Side-chain swaps in a nanobody against a RelE/ParE family toxin

The target was a type II toxin-antitoxin system RelE/ParE family toxin from Chitinophagaceae, or possibly one domain of it: MEKEIVWTKQAEADFWDIVTYLKECWPPEVLTRFEKALLVKTQLLQKQPSIGFKSHKHSRFRKTFVTKYYAIIYTVKKEQLVILRVVHVRMK

The starting nanobody, numbered sequentially along its chain, was: QVQLQESGGGLVQAGGSLRLSCAASGSTFSINVMGWYRQAPGKEREFVAGISSGGRTKYADSVKGRFTISRDNDTVYLQMNSLKPEDTAVYYCAASRLPLSLLVGGFDYWGQGTQVTVSS

Modelled complex:
Amino acid sequence: MEKEIVWTKQAEADFWDIVTYLKECWPPEVLTRFEKALLVKTQLLQKQPSIGFKSHKHSRFRKTFVTKYYAIIYTVKKEQLVILRVVHVRMK
Amino acid sequence: QVQLQESGGGLVQAGGSLRLSCAASGSTFSINVMGWYRQAPGKEREFVAGISSGGRTKYADSVKGRFTISRDNDTVYLQMNSLKPEDTAVYYCAASRLPLSLLVGGFDYWGQGTQVTVSS
């Protein structure tokens, strides 16, 4: 059963901030990879919403990687999968 | 399910203006991007303008400076000024669940279309 994806205003703002940054600071291929990865991840989340890691700070929130540099923070409701944030992730 | 209904099309002389409206109904909580495409006879459907839930806009180069997209909740508007005969087309409202669609297209829901005719 696929859940309906909903983007919060903050998550949309996060998305556009990332797009702006990648356009200004990186070759176009980097933005293209981010776009493709985000599309694939959101499609996967609709089918398998429990794949993300639970947050220690907020037990209702889950986190999953889009690329090695970016992650989605989201929560799962009865009929919806709510994208709360898109964040930069420091990799070791 | 989301249904989209366009209105405001018609016949106008070159240099004139029209305002299109599109109302969404149904499960509208999932809608992020709304926008407009157009299709002239014998041509492929092309992007005209889009607007995200947060107010980000994108325009086709051919309409920049002449068309303005705006949005009030689940109703999207297209103010079309300085119309040219080349703008003659069926205009389709479209909606997507993803902000990404403003960049790469891929809209989930489509209206029936409204005819805009610009005479010389």

All structures and binding outcomes here were computed, and none was measured.

1. Consider R97->K/L98->V, in the binder's CDR3. R97 only grazed the target's I5, W7 and Q46, and L98 brushed I5, W7, L39 and T42. The pair was predicted to improve binding, and it became the current lead. K97 now rested on target I5, V98 sat against I5 and W7, and binder P99 picked up target W16. The more compact side chains probably let the loop settle against the target's strand, though neither swap can take the credit alone.

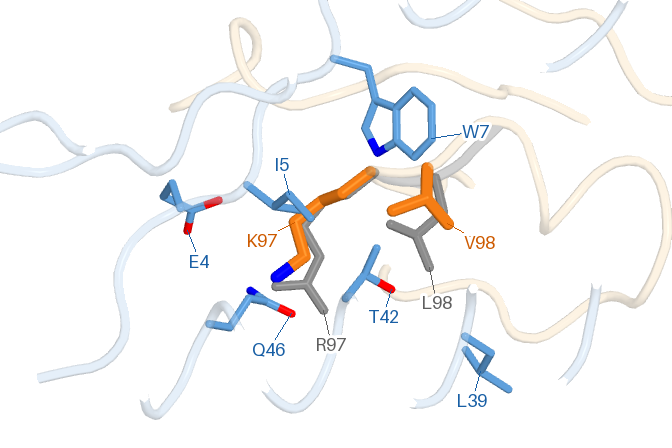
R97->K/L98->V near target I5 and W7, with old side chains in gray, new ones in orange and target residues in blue. Each close-up shows one of several predicted models, with close polar atoms joined by dashes; the text follows the consensus of the predictions, so the two can differ.

2. Next came N32->A/R56->V. In CDR1, N32 hydrogen-bonded to target E12, and in CDR2, R56 lay against target W16. Once these swaps were made, the predicted interaction was greatly strengthened, and this variant became the current lead. A32 touched E12, while V56 kept the contact with W16. Binder S30 moved its hydrogen bond from target E4 to E12, F29 left E4 and Q80 and gained W7, and S52 met W16. Trimming the two side chains may have let both loops seat better on the helix.

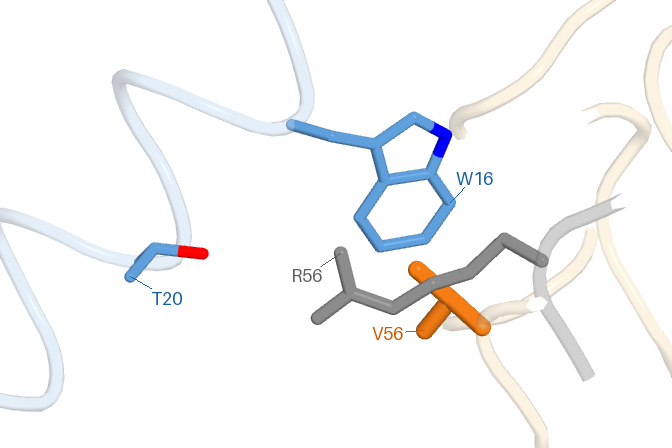
R56->V beside target W16 and T20.

3. In F29->S/K97->E, the CDR1 phenylalanine had covered target V6, W7, T8 and V82, while the lysine touched V6 and formed a salt bridge with E4. Engineered into the current lead, the pair sharply loosened predicted binding and was dropped. The variant could not be placed reliably on the target. Serine likely left a hydrophobic patch uncovered, and glutamate would have faced a like charge at E4.

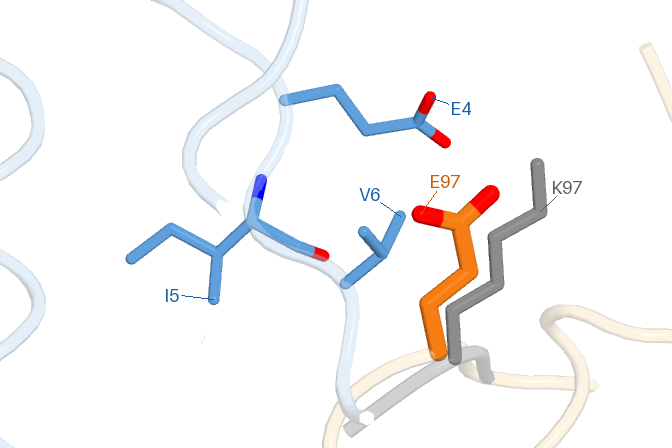
K97->E, laid onto the current lead's pose, near target E4, I5 and V6.

4. Take A32->H/L103->F. Binder A32 sat against target E12, and L103, in CDR3, nestled among F15, W16, V19 and E35. Expected binding became far worse, so the current lead stood. No dependable arrangement of the complex emerged. Both swaps put a ring where a smaller side chain had fitted, so crowding at either site was a plausible cause.

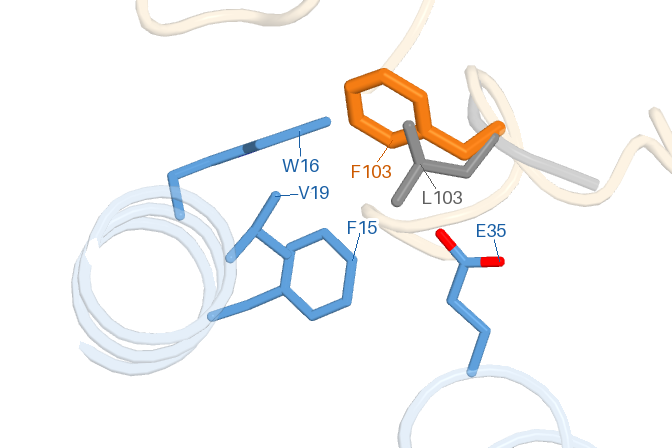
L103->F, laid onto the current lead's pose, among target F15, W16, V19 and E35.

5. S30->I/S52->N changed two binder serines, the first hydrogen-bonded to target E12 and the second touching W16. With these in place, the modelled interaction was severely undermined, and neither was kept. The binding mode became uncertain. Isoleucine cannot make serine's side-chain hydrogen bond, and asparagine may have been too bulky beside the tryptophan.

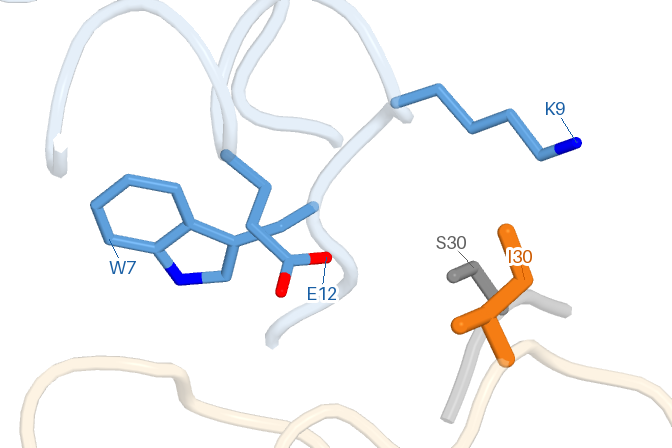
S30->I near target W7, K9 and E12.

6. F29->S/L100->F replaced the ring lying over target V6, W7, T8 and V82, along with the CDR3 leucine touching F15, E35, L38 and L39. Built into the current lead, it greatly loosened predicted binding and was set aside. S29 merely skimmed target K9. F100 held F15, L38 and L39 but traded E35 for W7. Binder S30 and Y109 lost their hydrogen bonds to target E12 and E4, respectively, and K97 left V6. A new ring in CDR3 apparently could not make up for the one removed from CDR1, and may have added trouble of its own.

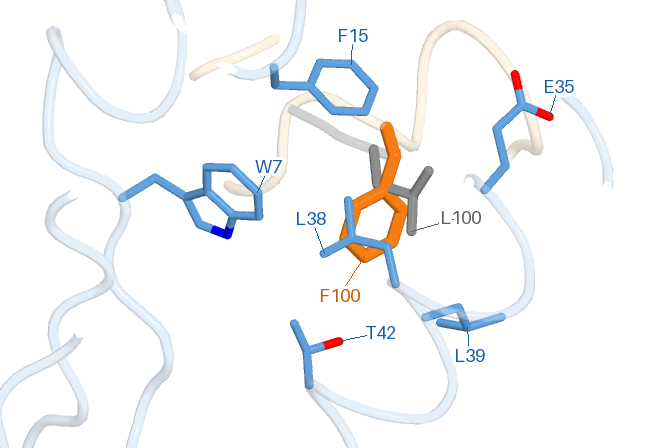
L100->F among target W7, F15, E35, L38 and L39.

7. Consider S52->F/V98->I, at binder positions touching target W16 and the I5 and W7 pair, respectively. The variant was predicted to bind much more weakly, and the current lead stayed. Its position on the target was unresolved. Phenylalanine is far larger than serine and may not have fitted beside W16, which left the effect of isoleucine's modest extra bulk unknown.

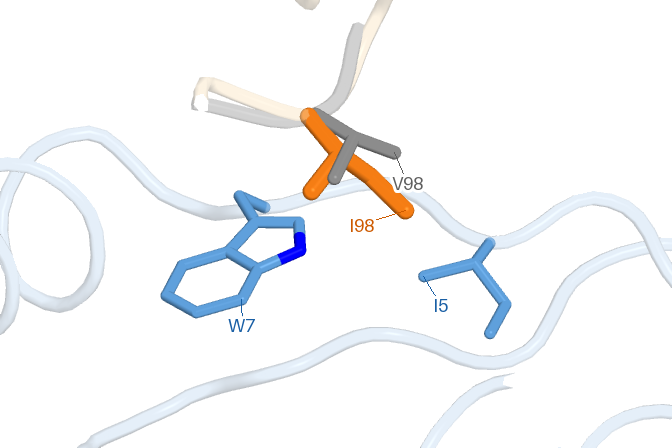
V98->I, laid onto the current lead's pose, beside target I5 and W7.

8. In S30->D/P99->D, the serine had hydrogen-bonded to target E12, and the CDR3 proline had lain against W7, F15 and W16. Once both became aspartate, the computed interaction was badly undermined, and the variant was discarded. No trustworthy complex was obtained. D30 would probably have repelled E12, while D99 would have put a charge among aromatic rings and removed proline's restraint on the loop.

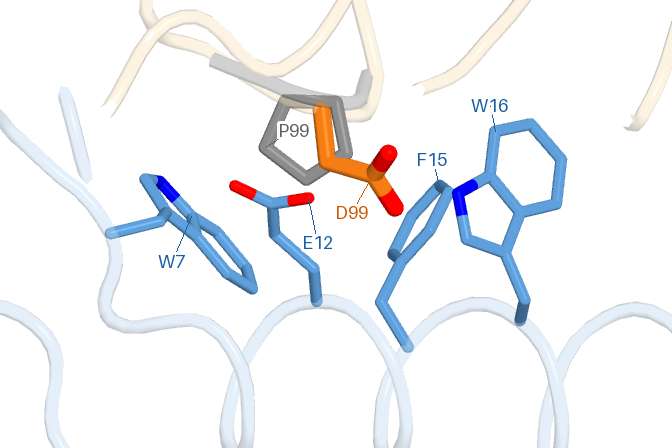
P99->D, laid onto the current lead's pose, among target W7, E12, F15 and W16.

9. S30->W/K97->D altered the binder's hydrogen bond partner for target E12 and its salt bridge partner for E4. Introduced into the current lead, the swaps loosened predicted binding by a wide margin and were not retained. The docking was unreliable. Tryptophan likely needed more room than serine's site offered, and aspartate, like glutamate before it, would have turned attraction to E4 into repulsion.

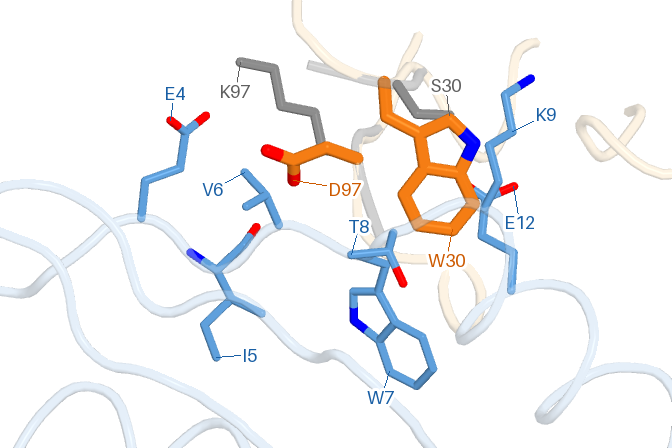
S30->W/K97->D, laid onto the current lead's pose, along target E4 to K9 and E12.

10. Now take V56->L/L100->F. Binder V56 touched target W16, and L100 bridged F15 on one helix and E35, L38 and L39 on another. Modelled binding fell steeply, leaving the current lead unchanged. The complex had no well-defined geometry. Both swaps kept hydrophobic character but added volume, which suggested a problem of shape. F100 had now fared poorly with different partners, although it was never tested alone.

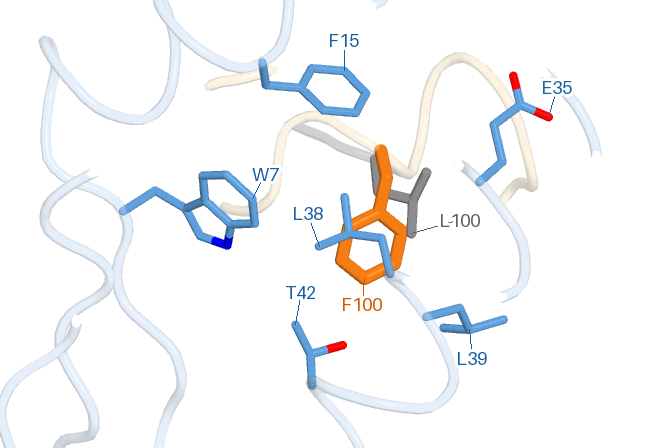
L100->F near target W7, F15, L38, L39 and T42.

11. F29->L/S52->M changed the binder's contact with target V6, W7, T8 and V82, and its contact with W16. After these swaps the expected interaction was far weaker, and both were abandoned. The nanobody found no convincing placement. Leucine may have covered the strands less well than a flat ring, or methionine may have been too long for serine's space.

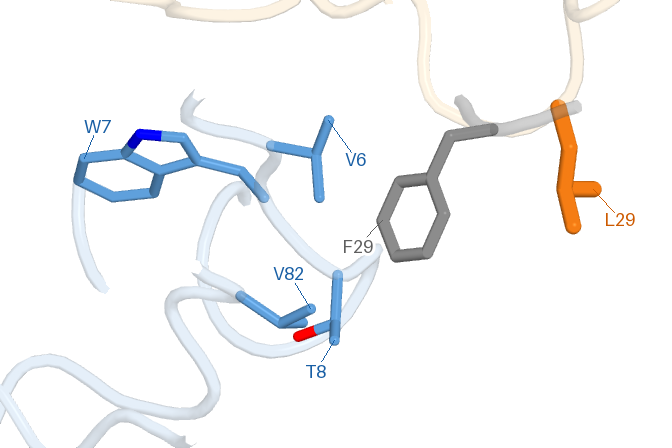
F29->L, laid onto the current lead's pose, against target V6, W7, T8 and V82.

12. F29->H/L103->G revisited the ring over target V6, W7, T8 and V82, together with the leucine among F15, W16, V19 and E35. Engineered into the current lead, it greatly loosened computed binding and went no further. The prediction did not settle on a binding mode. Histidine offered a more polar ring to a largely nonpolar patch, and glycine would have vacated the leucine's site altogether.

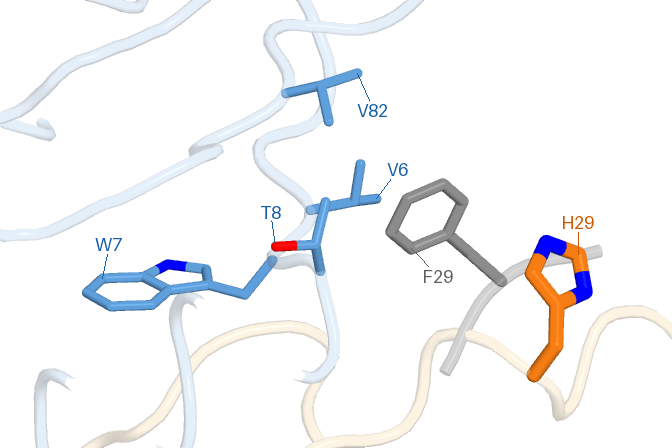
F29->H, laid onto the current lead's pose, against target V6, W7, T8 and V82.

13. Consider V98->A/L100->K, where the binder's valine touched target I5 and W7, and its leucine touched F15, E35, L38 and L39. Binding was predicted to worsen dramatically, so the current lead remained. No reliable structure showed the new contacts. Alanine probably covered too little of the strand, and although lysine might have reached E35, its charge would have had mostly hydrophobic neighbours.

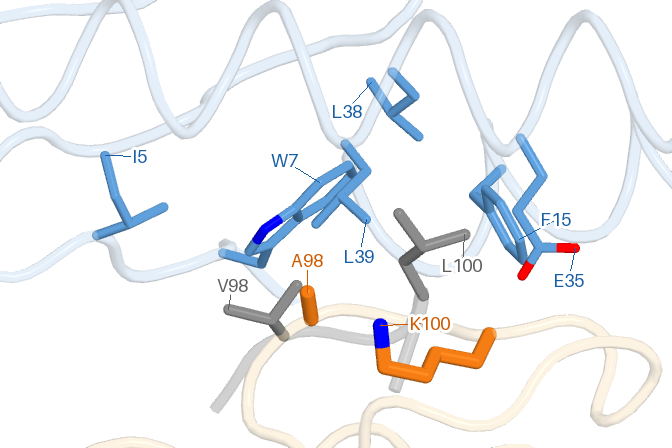
V98->A/L100->K near target I5, W7, F15, E35, L38 and L39.

14. L100->M/L102->M exchanged two CDR3 leucines, one against target F15, E35, L38 and L39 and the other against W16. Once both were methionine, the modelled interaction was heavily undermined, and the pair was dropped. M102 still touched W16, while M100 kept F15 and L38, gained W7 and lost E35 and L39. Elsewhere, binder F29 left target W7, K97 left V6, and S30 lost its hydrogen bond to E12. Flexible, unbranched chains perhaps positioned the binder less precisely than leucines did.

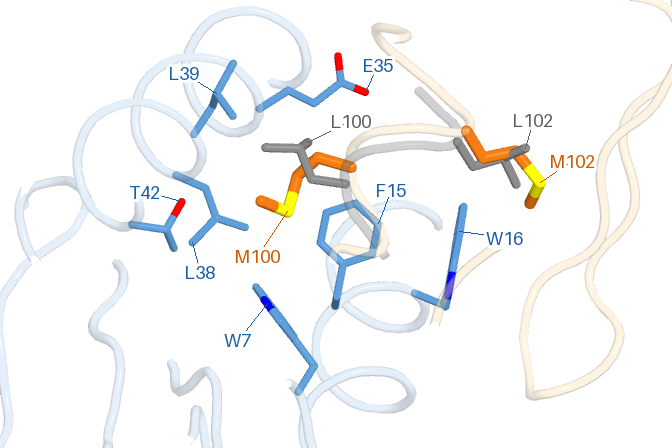
L100->M/L102->M near target W7, F15, W16, L38 and L39.

15. V98->L/P99->L restored the binder's original leucine at the position touching target I5 and W7, and replaced the proline against W7, F15 and W16. Placed in the current lead, it loosened predicted binding substantially and was not carried forward. The nanobody shifted, with L98 meeting target L39 instead of the strand and L99 touching W7, E12 and F15. Binder S52 and the G54 backbone hydrogen-bonded to E12, as in the starting design, but S30 lost that bond, F29 left W7 and S52 left W16. The bulkier, less constrained loop seemed to push the binder into a poorer fit.

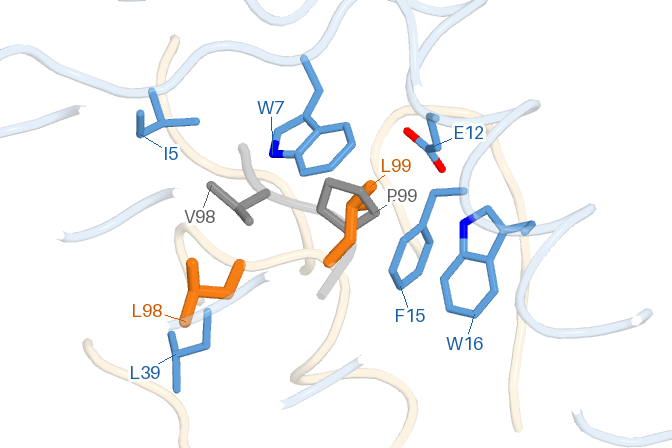
V98->L/P99->L near target I5, W7, E12, F15, W16 and L39.

16. Take S30->Y/L103->F, at the binder's hydrogen bond to target E12 and its contact with F15, W16, V19 and E35. Expected binding was far poorer, and the current lead held. The orientation of the binder was left in doubt. Tyrosine kept a hydroxyl but would have carried it much farther out, and phenylalanine may again have crowded the leucine's site.

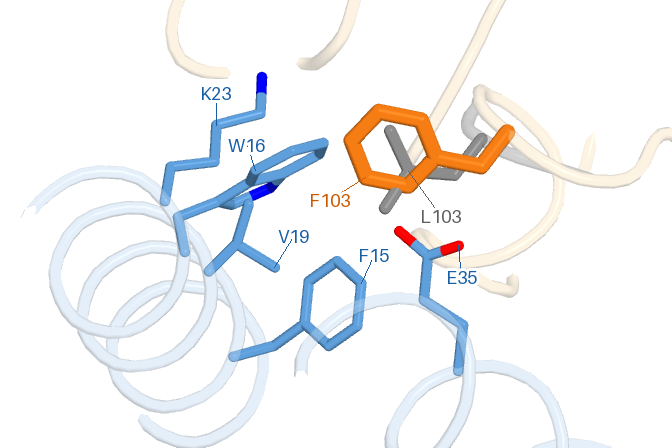
L103->F near target F15, W16, V19, K23 and E35.

17. P99->N/Y109->F changed the proline against target W7, F15 and W16, and the CDR3 tyrosine that hydrogen-bonded to E4. Once these swaps were made, the predicted interaction was strongly undermined, and they were not kept. No credible complex resulted. Asparagine would have brought a polar group into the aromatic cluster, and phenylalanine lacks tyrosine's hydroxyl, so either could have been responsible.

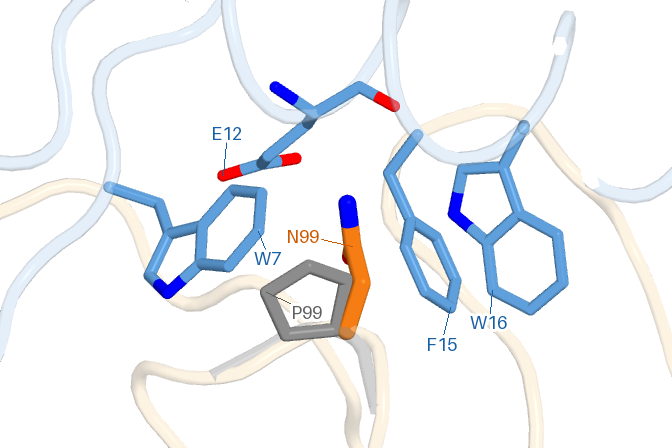
P99->N, laid onto the current lead's pose, among target W7, E12, F15 and W16.

The best design overall was variant 2, carrying N32->A/R56->V/R97->K/L98->V. It had a confidently modelled interface and was predicted to bind far better than the starting nanobody.

Its sequence was: QVQLQESGGGLVQAGGSLRLSCAASGSTFSIAVMGWYRQAPGKEREFVAGISSGGVTKYADSVKGRFTISRDNDTVYLQMNSLKPEDTAVYYCAASKVPLSLLVGGFDYWGQGTQVTVSS

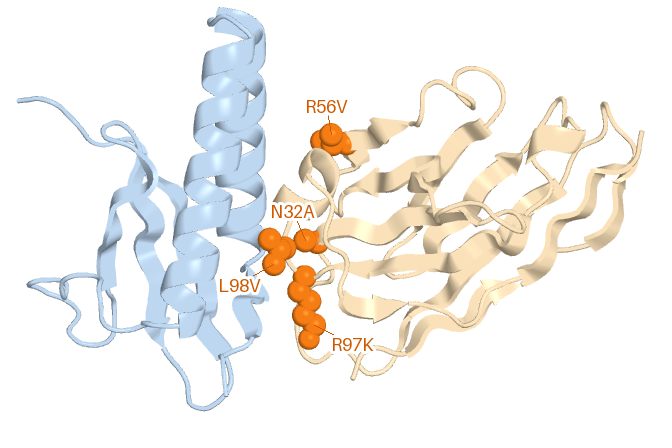
The whole final complex, with the target in pale blue, the binder in pale orange and side chains that differ from the start as orange spheres.

So what did this target want? Every swap came with a partner, so the preferences at single positions remained inferences. The predictions favored a closely fitted hydrophobic CDR3, with V98 on target I5 and W7, and a rigid P99 against W7, F15 and W16. They favored leucines at binder positions 100 and 103, spanning the helices that carry target F15 and E35, with L102 on W16 and V104 on E35. In CDR1 they favored the nonpolar ring of F29 over target V6, W7, T8 and V82.

Around target E12 and W16, they favored small side chains: binder S30 and S53 hydrogen-bonding to E12, A32 beside it, and S52 and V56 against W16. At target E4, they favored the positive charge of binder K97 and the hydroxyl of Y109. The things to avoid, by these predictions, were acidic side chains facing E4 or E12, added bulk at the small positions, polar or much smaller residues at the hydrophobic contacts, and the assumption that another hydrophobic side chain would fit wherever leucine did.